Mutating a nanobody against a Streptomyces peptidase inhibitor family I36 protein

Target, the I36 protein: MRFKTASALLAATAAVATTLGVATPASAGPMTGLYLGEHQGLGGNVWFFLGDTPNVRGAEDRASSVRNESGSAWILFEHKNYGGRAYCSPPYSWFNDLHVSWIGFGDKISSVKPMADCAGYPSL

Starting binder, a 114-residue nanobody (VHH): QVQLVESGGGLVQVGGSLRLSCVVSGSIFRSGLVGWYRQAPGKRREMVADINAIGRTDYAGSVKGRFTISRDNAKKTSYLQMNNVKPEDTGVYYCRLLSRPPYWGQGTQVTVSS

The target site combines strand residues, including Tyr35, Val46, Arg67, Glu69 and Trp94, with loops bearing Pro30, Met31, His39, Gly41, Leu42, Tyr92 and Asn96. The nanobody meets it with its three CDR loops and part of its framework. All structures and binding outcomes here are computed predictions, not laboratory measurements.

Residues are numbered sequentially along each chain, not by an antibody scheme. Mutations are always in the binder, and each design is built from and compared with the template, the best design so far.

Design 1. How would you characterise the effect of L33M+A53S+R100P? Prediction: impaired binding. In the starting binder, Leu33, Ala53 and Arg100 rest against target Arg67, Pro30 and Met31, respectively. With a contact residue altered in each CDR, the variant cannot be placed reliably on the target, and no single mutation can be blamed. The starting binder remains the template.

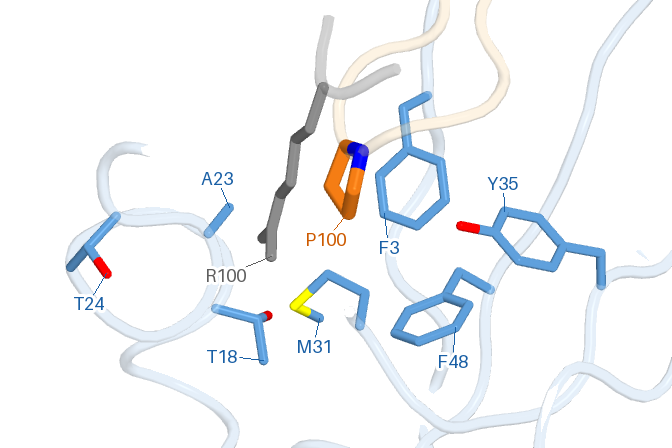
R100P near target Met31, Tyr35 and Phe48, with the old side chain gray, the new one orange and target residues blue. Dashes in these pictures mark polar contacts in a single prediction; a bond that most other predictions lack is treated as absent in the text.

Design 2. Is the P102N variant worse at binding than the template? Prediction: yes, far worse. Pro102 in CDR3 has no stable contact with the target, and the variant's binding mode is uncertain, so contacts do not explain the loss. Proline restricts the backbone and may help hold the loop in shape.

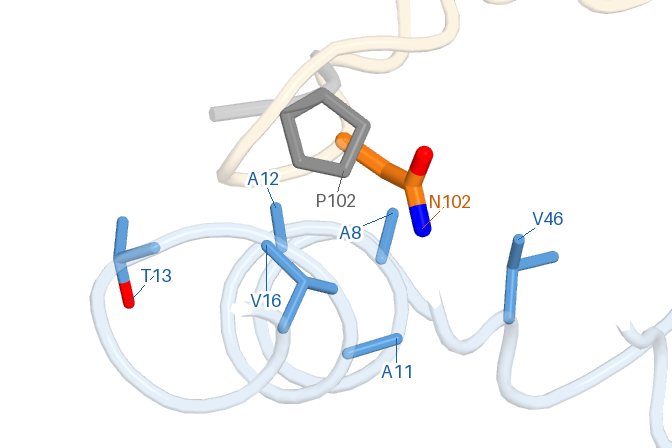
P102N overlaid on the template's pose, near target Ala12, Val16 and Val46.

Design 3. Does S99N leave binding intact? Prediction: no, it impairs binding severely. Ser99 in CDR3 only grazes target Met31, and the variant finds no convincing position. A larger polar side chain may be a poor neighbor for that hydrophobic methionine, though so faint a contact explains little.

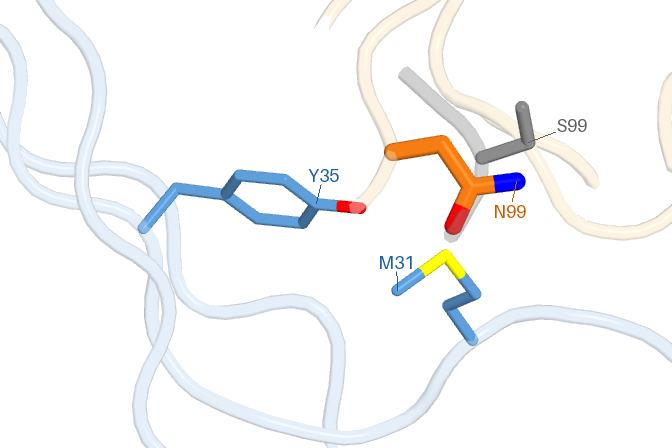
S99N beside target Met31 and Tyr35.

Design 4. Does D58N make this binder stickier? Prediction: yes, stickier. Asp58 in CDR2 lies against target Trp94 and hydrogen-bonds to it and to Asn96. Asn58 keeps the Trp94 interactions but loses the Asn96 bond, while the binder shifts and its Arg56 loses a bond to the backbone of target Tyr92. These contacts do not explain the gain, but a neutral amide may be easier to bury beside tryptophan than a charged carboxylate. This design becomes the template.

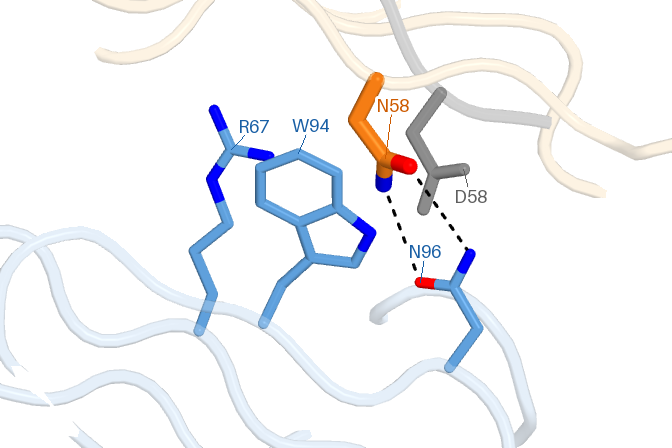
D58N with target Arg67, Trp94 and Asn96.

Design 5. Could R100P weaken the interaction? Prediction: yes, it likely does. In the new template, Arg100 lies across target Phe3, Thr5 and Met31 and hydrogen-bonds to Thr5. Proline reaches only Met31, and binder Leu98 stops packing against target Tyr35. The short, rigid ring probably covers too little surface and may distort CDR3.

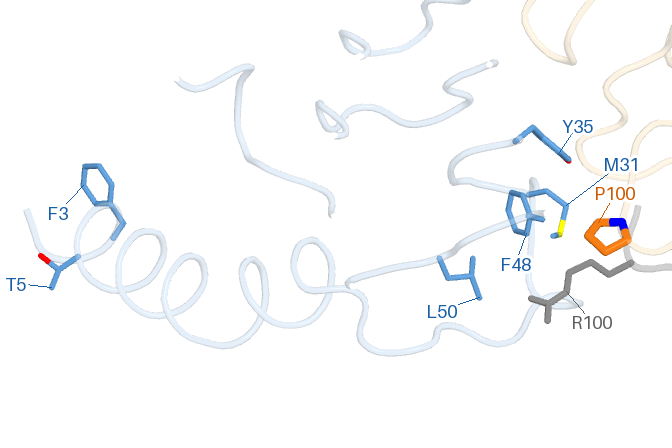
R100P with target Phe3, Thr5, Met31 and Tyr35.

Design 6. What is the binding outcome of T57G? Prediction: greatly impaired binding. Thr57 in CDR2 makes no lasting target contact and the variant has no dependable pose, so contacts offer no explanation. Flexible glycine may loosen the backbone between binder Arg56 and Asn58, which both touch the target.

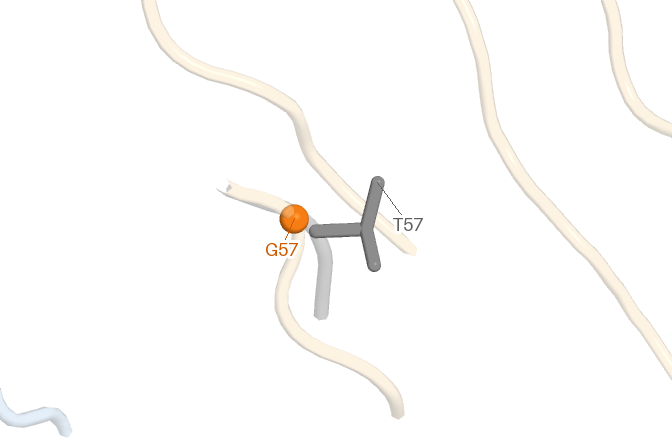
T57G, with no target residue close enough to draw.

Design 7. Does S31P+R56G+S99F bind worse than the template? Prediction: yes, much worse. Binder Ser31 forms a backbone-to-backbone hydrogen bond with target Met31, Arg56 leans on target Tyr92, and Ser99 brushes target Phe3 and Met31. Proline lacks a backbone NH, glycine removes a side chain, and phenylalanine adds bulk. Any of these could matter, and the variant's placement is too uncertain to tell.

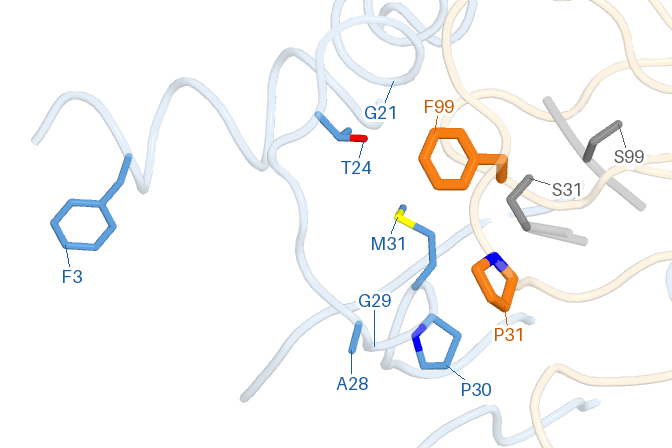
S31P+S99F near target Phe3, Ala28, Pro30 and Met31.

Design 8. Is binding preserved with D50T? Prediction: no, it is badly impaired. Asp50 in CDR2 forms a salt bridge with target Arg67. Neutral threonine cannot supply that charge, and no well-defined complex emerges. Because the mutation stands alone, it suggests that the salt bridge is an important anchor.

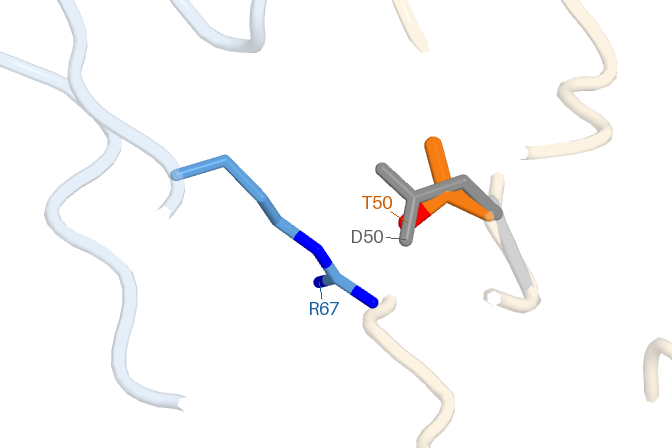
D50T overlaid on the template's pose, with target Arg67.

Design 9. Does S27L+N52R+R100W make the binder stickier? Prediction: no, far less sticky. Binder Ser27 has no regular partner, but Asn52 hydrogen-bonds and packs with target Glu69, and Arg100 covers target Phe3, Thr5 and Met31. Arginine at 52 complements the glutamate's charge yet may be too long for the space. Without a trustworthy pose, that cannot be separated from the other mutations' effects.

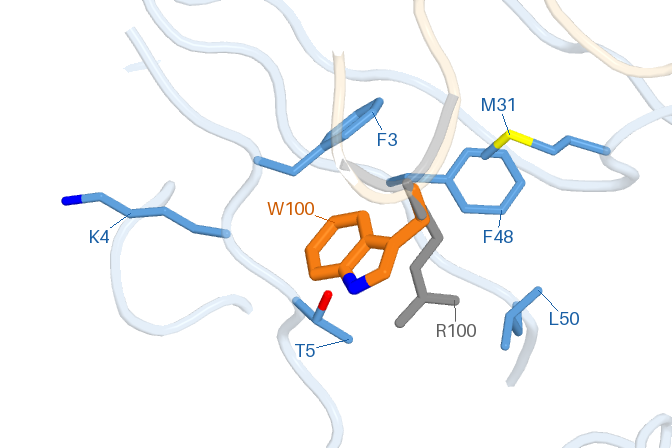
R100W overlaid on the template's pose, near target Phe3, Thr5, Met31 and Phe48.

Design 10. Could L98P weaken the interaction? Prediction: yes, it likely weakens it greatly. Leu98 in CDR3 nestles against target Tyr35 and Val46, and its backbone hydrogen-bonds to Tyr35. The variant has no clear binding mode. Proline has less hydrophobic reach and constrains the backbone, so it plausibly disturbs both roles.

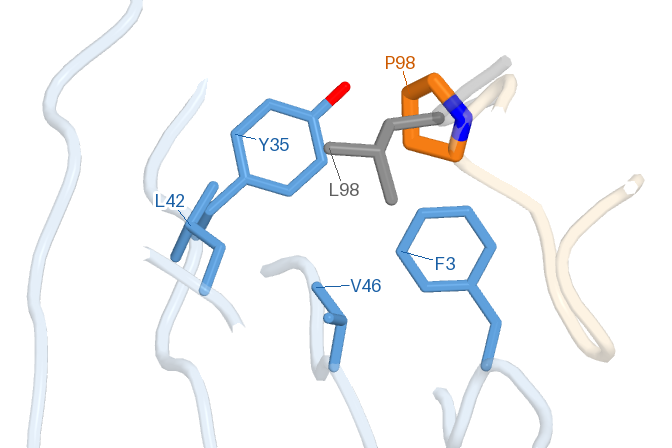
L98P overlaid on the template's pose, with target Tyr35, Leu42 and Val46.

Design 11. How would you characterise the effect of R56Y+R96M+S99V? Prediction: strongly impaired binding. Binder Arg56 sits against target Tyr92, Ser99 skims target Phe3 and Met31, and Arg96 hydrogen-bonds to the backbone of target Leu42 and Gly44. Methionine's side chain cannot donate such bonds, which makes R96M a suspect. However, it is not tested alone, and the variant's contacts are unresolved.

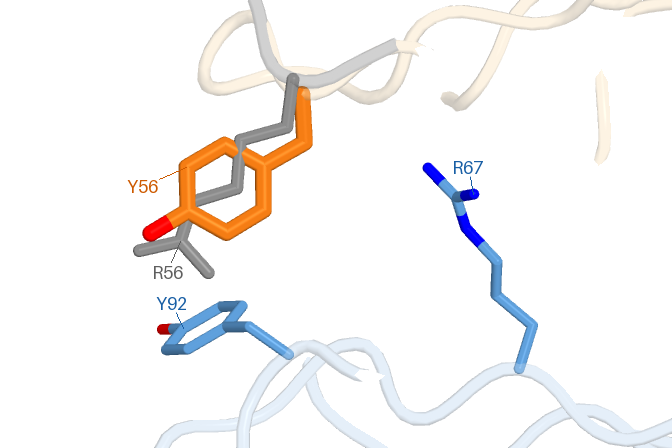
R56Y overlaid on the template's pose, with target Arg67 and Tyr92.

Design 12. Is R56W+S99F+R100M+P102I a poorer binder than the template? Prediction: yes, far poorer. The binder shifts on the target. Trp56 adds target Trp94 to the existing Tyr92 contact, but Phe99 only brushes target Pro30 and Met31, Met100 keeps none of arginine's contacts, and position 102 trades target Arg2 and Phe3 for Val46. Hydrogen bonds also vanish between binder Ser31, Arg96 and Leu98 and target Met31, Gly44 and Tyr35, respectively. The new hydrophobic contacts apparently cannot offset these losses.

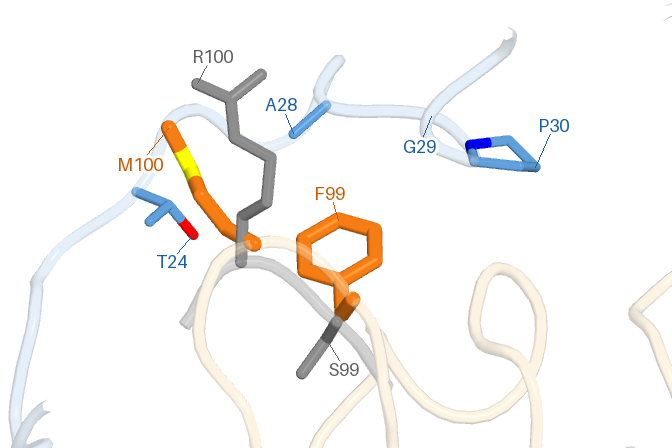
R100M+S99F near target Thr24, Ala28, Gly29 and Pro30, with the template overlaid on the new pose.

Design 13. Does R30F+R56I+N58L leave binding intact? Prediction: no, binding falls sharply. Binder Arg30 lightly touches target Pro30, Arg56 contacts target Tyr92, and Asn58 packs and hydrogen-bonds with target Trp94. All three become hydrophobic, and the variant cannot be positioned with confidence. Losing the amide at 58 may contribute, but its share is unknown. Design 4 is still the template.

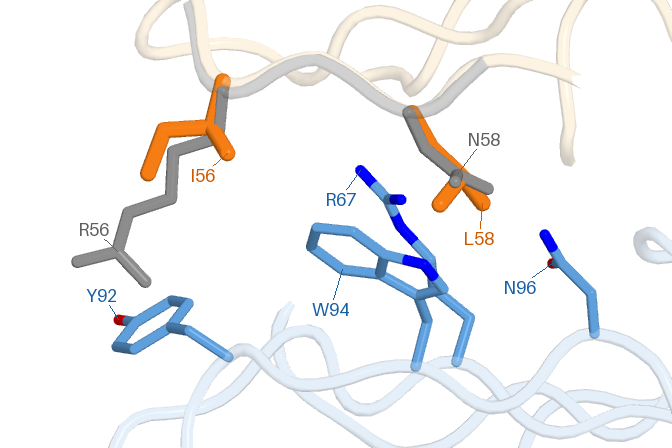
N58L+R56I overlaid on the template's pose, with target Arg67, Tyr92, Trp94 and Asn96.

Design 14. Does S31M+S99V+P101E make the binder stickier? Prediction: yes, stickier. Binder Met31 keeps serine's backbone bond to target Met31 and adds packing against it. Val99 turns serine's glancing touch on that same methionine into real packing, and its backbone hydrogen-bonds to target Tyr35. Position 101 has no stable contact before or after. Binder Tyr37 and Arg96 lose bonds to the target backbone at Leu42 and Gly44, respectively, but better hydrophobic cover of target Met31 may outweigh this. All three mutations enter the template.

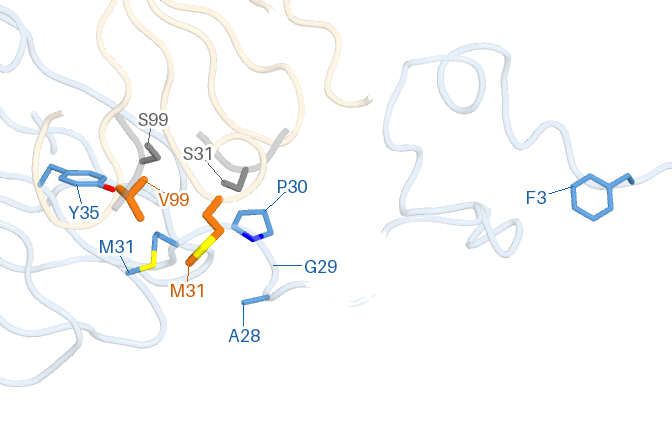
S31M+S99V with target Pro30, Met31 and Tyr35.

Design 15. Could M31S+V99P+R100P weaken the interaction? Prediction: yes, it should weaken it. Binder Ser31 keeps the backbone bond but gives up packing against target Met31. Pro99 only grazes target Met31 and Tyr35, losing valine's packing and hydrogen bond. Pro100 retains the contact with target Met31 and adds Phe48, apparently too little to compensate. The result fits the idea that covering target Met31 matters.

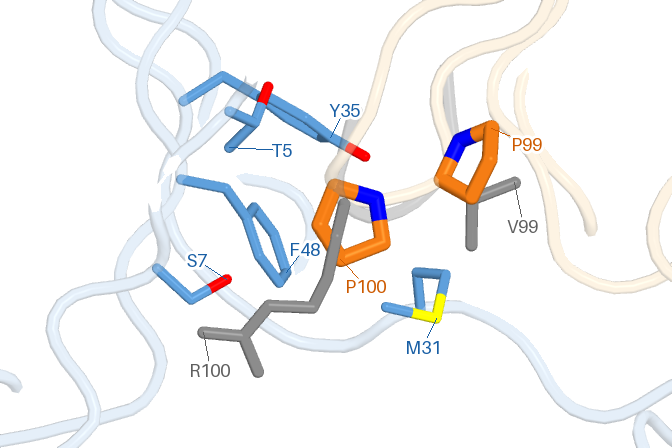
R100P+V99P near target Met31, Tyr35 and Phe48, with the template overlaid on the new pose.

Design 16. What is the binding outcome of R56W+N58W+L98V+R100Y? Prediction: severely impaired binding. In the template, Arg56 meets target Tyr92, Asn58 meets target Trp94, Leu98 meets target Tyr35 and Val46, and Arg100 meets target Met31. Three large aromatics may crowd the interface while valine shortens the reach at 98. No reliable pose is available to distinguish these possibilities.

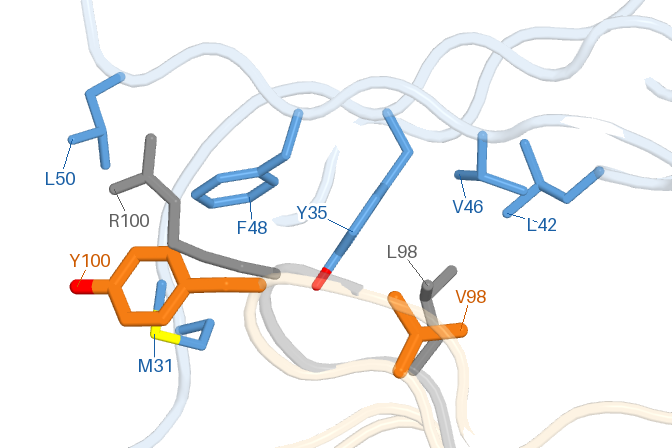
R100Y+L98V overlaid on the template's pose, with target Met31, Tyr35, Val46 and Phe48.

Design 17. Is L33I+I54L+R56K+R100M worse at binding than the template? Prediction: no, it is better. Binder Ile33 keeps leucine's contact with target Arg67 and adds Tyr35 and Glu69. Leu54 settles against target Tyr92, where isoleucine had no steady partner, while Lys56 moves from that tyrosine to target Trp94. Met100 packs against target Phe48 as well as Met31, and its backbone takes over Val99's bond to target Tyr35. Broader packing with little change in size probably explains the gain, though no mutation can be credited alone. All four are carried forward.

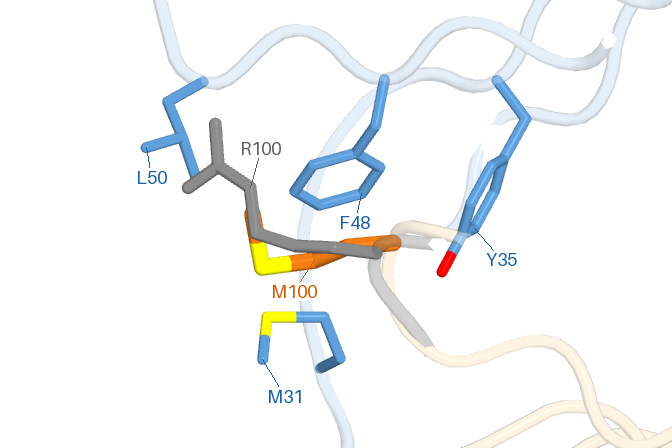
R100M with target Met31, Tyr35, Phe48 and Leu50.

Design 18. Does I33Y+N52Y+M100S leave binding intact? Prediction: no, it impairs binding greatly. Binder Ile33 and Asn52 both lie against target Glu69, with Asn52 hydrogen-bonding to it, and two tyrosines may overfill this space. Serine at 100 is probably too small to replace methionine against target Met31 and Phe48. The variant's pose is too uncertain to confirm either idea.

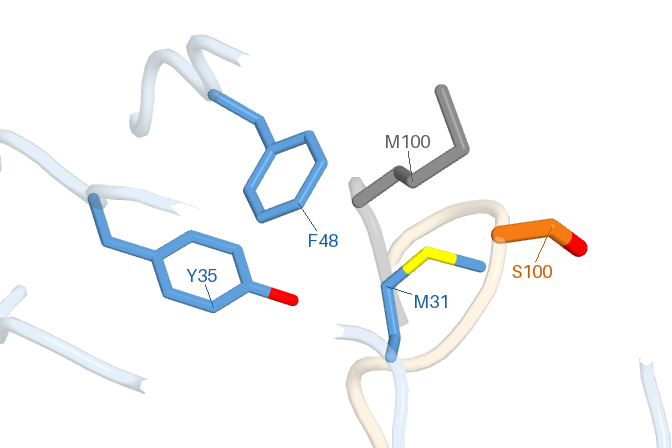
M100S overlaid on the template's pose, with target Met31, Tyr35 and Phe48.

Design 17 is the best overall and is predicted to bind far better than the starting nanobody. It carries S31M+L33I+I54L+R56K+D58N+S99V+R100M+P101E.

Its sequence is: QVQLVESGGGLVQVGGSLRLSCVVSGSIFRMGIVGWYRQAPGKRREMVADINALGKTNYAGSVKGRFTISRDNAKKTSYLQMNNVKPEDTGVYYCRLLVMEPYWGQGTQVTVSS

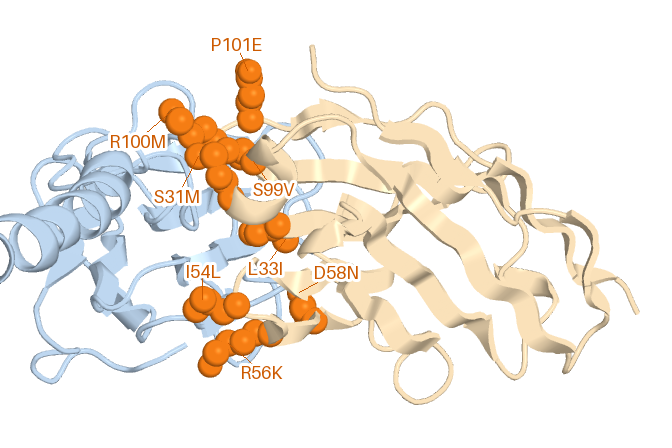
The whole final complex, with the target pale blue, the binder pale orange and side chains that differ from the start as orange spheres.

What does this target want from a binder? The predictions favor medium-sized hydrophobic side chains over target Met31, Tyr35, Val46 and Phe48, supplied by binder Ile33, Leu98, Val99 and Met100. Backbone hydrogen bonds from binder Met31 to target Met31, and from binder Met100 to target Tyr35, accompany this packing. At the target's other aromatic patch, they favor binder Leu54 against Tyr92, with Lys56 and a neutral Asn58 against Trp94. Of the retained mutations, only D58N is supported in isolation.

The predictions also favor keeping the polar anchors. The clearest is an acidic side chain at binder position 50, facing target Arg67. Compact Asn52 at target Glu69 and the donor Arg96 at the backbone of target Leu42 also seem worth keeping, though they are mutated only in combinations. Framework residues Tyr37, Arg44 and Met47 contact the target loop from His39 to Leu42 but are never varied.

The predictions disfavor proline at binder positions 98 and 100, threonine at 50, asparagine at 99, and every tested combination that introduces a large aromatic residue. They also disfavor T57G and P102N, so a residue without a steady target contact is not necessarily free to change.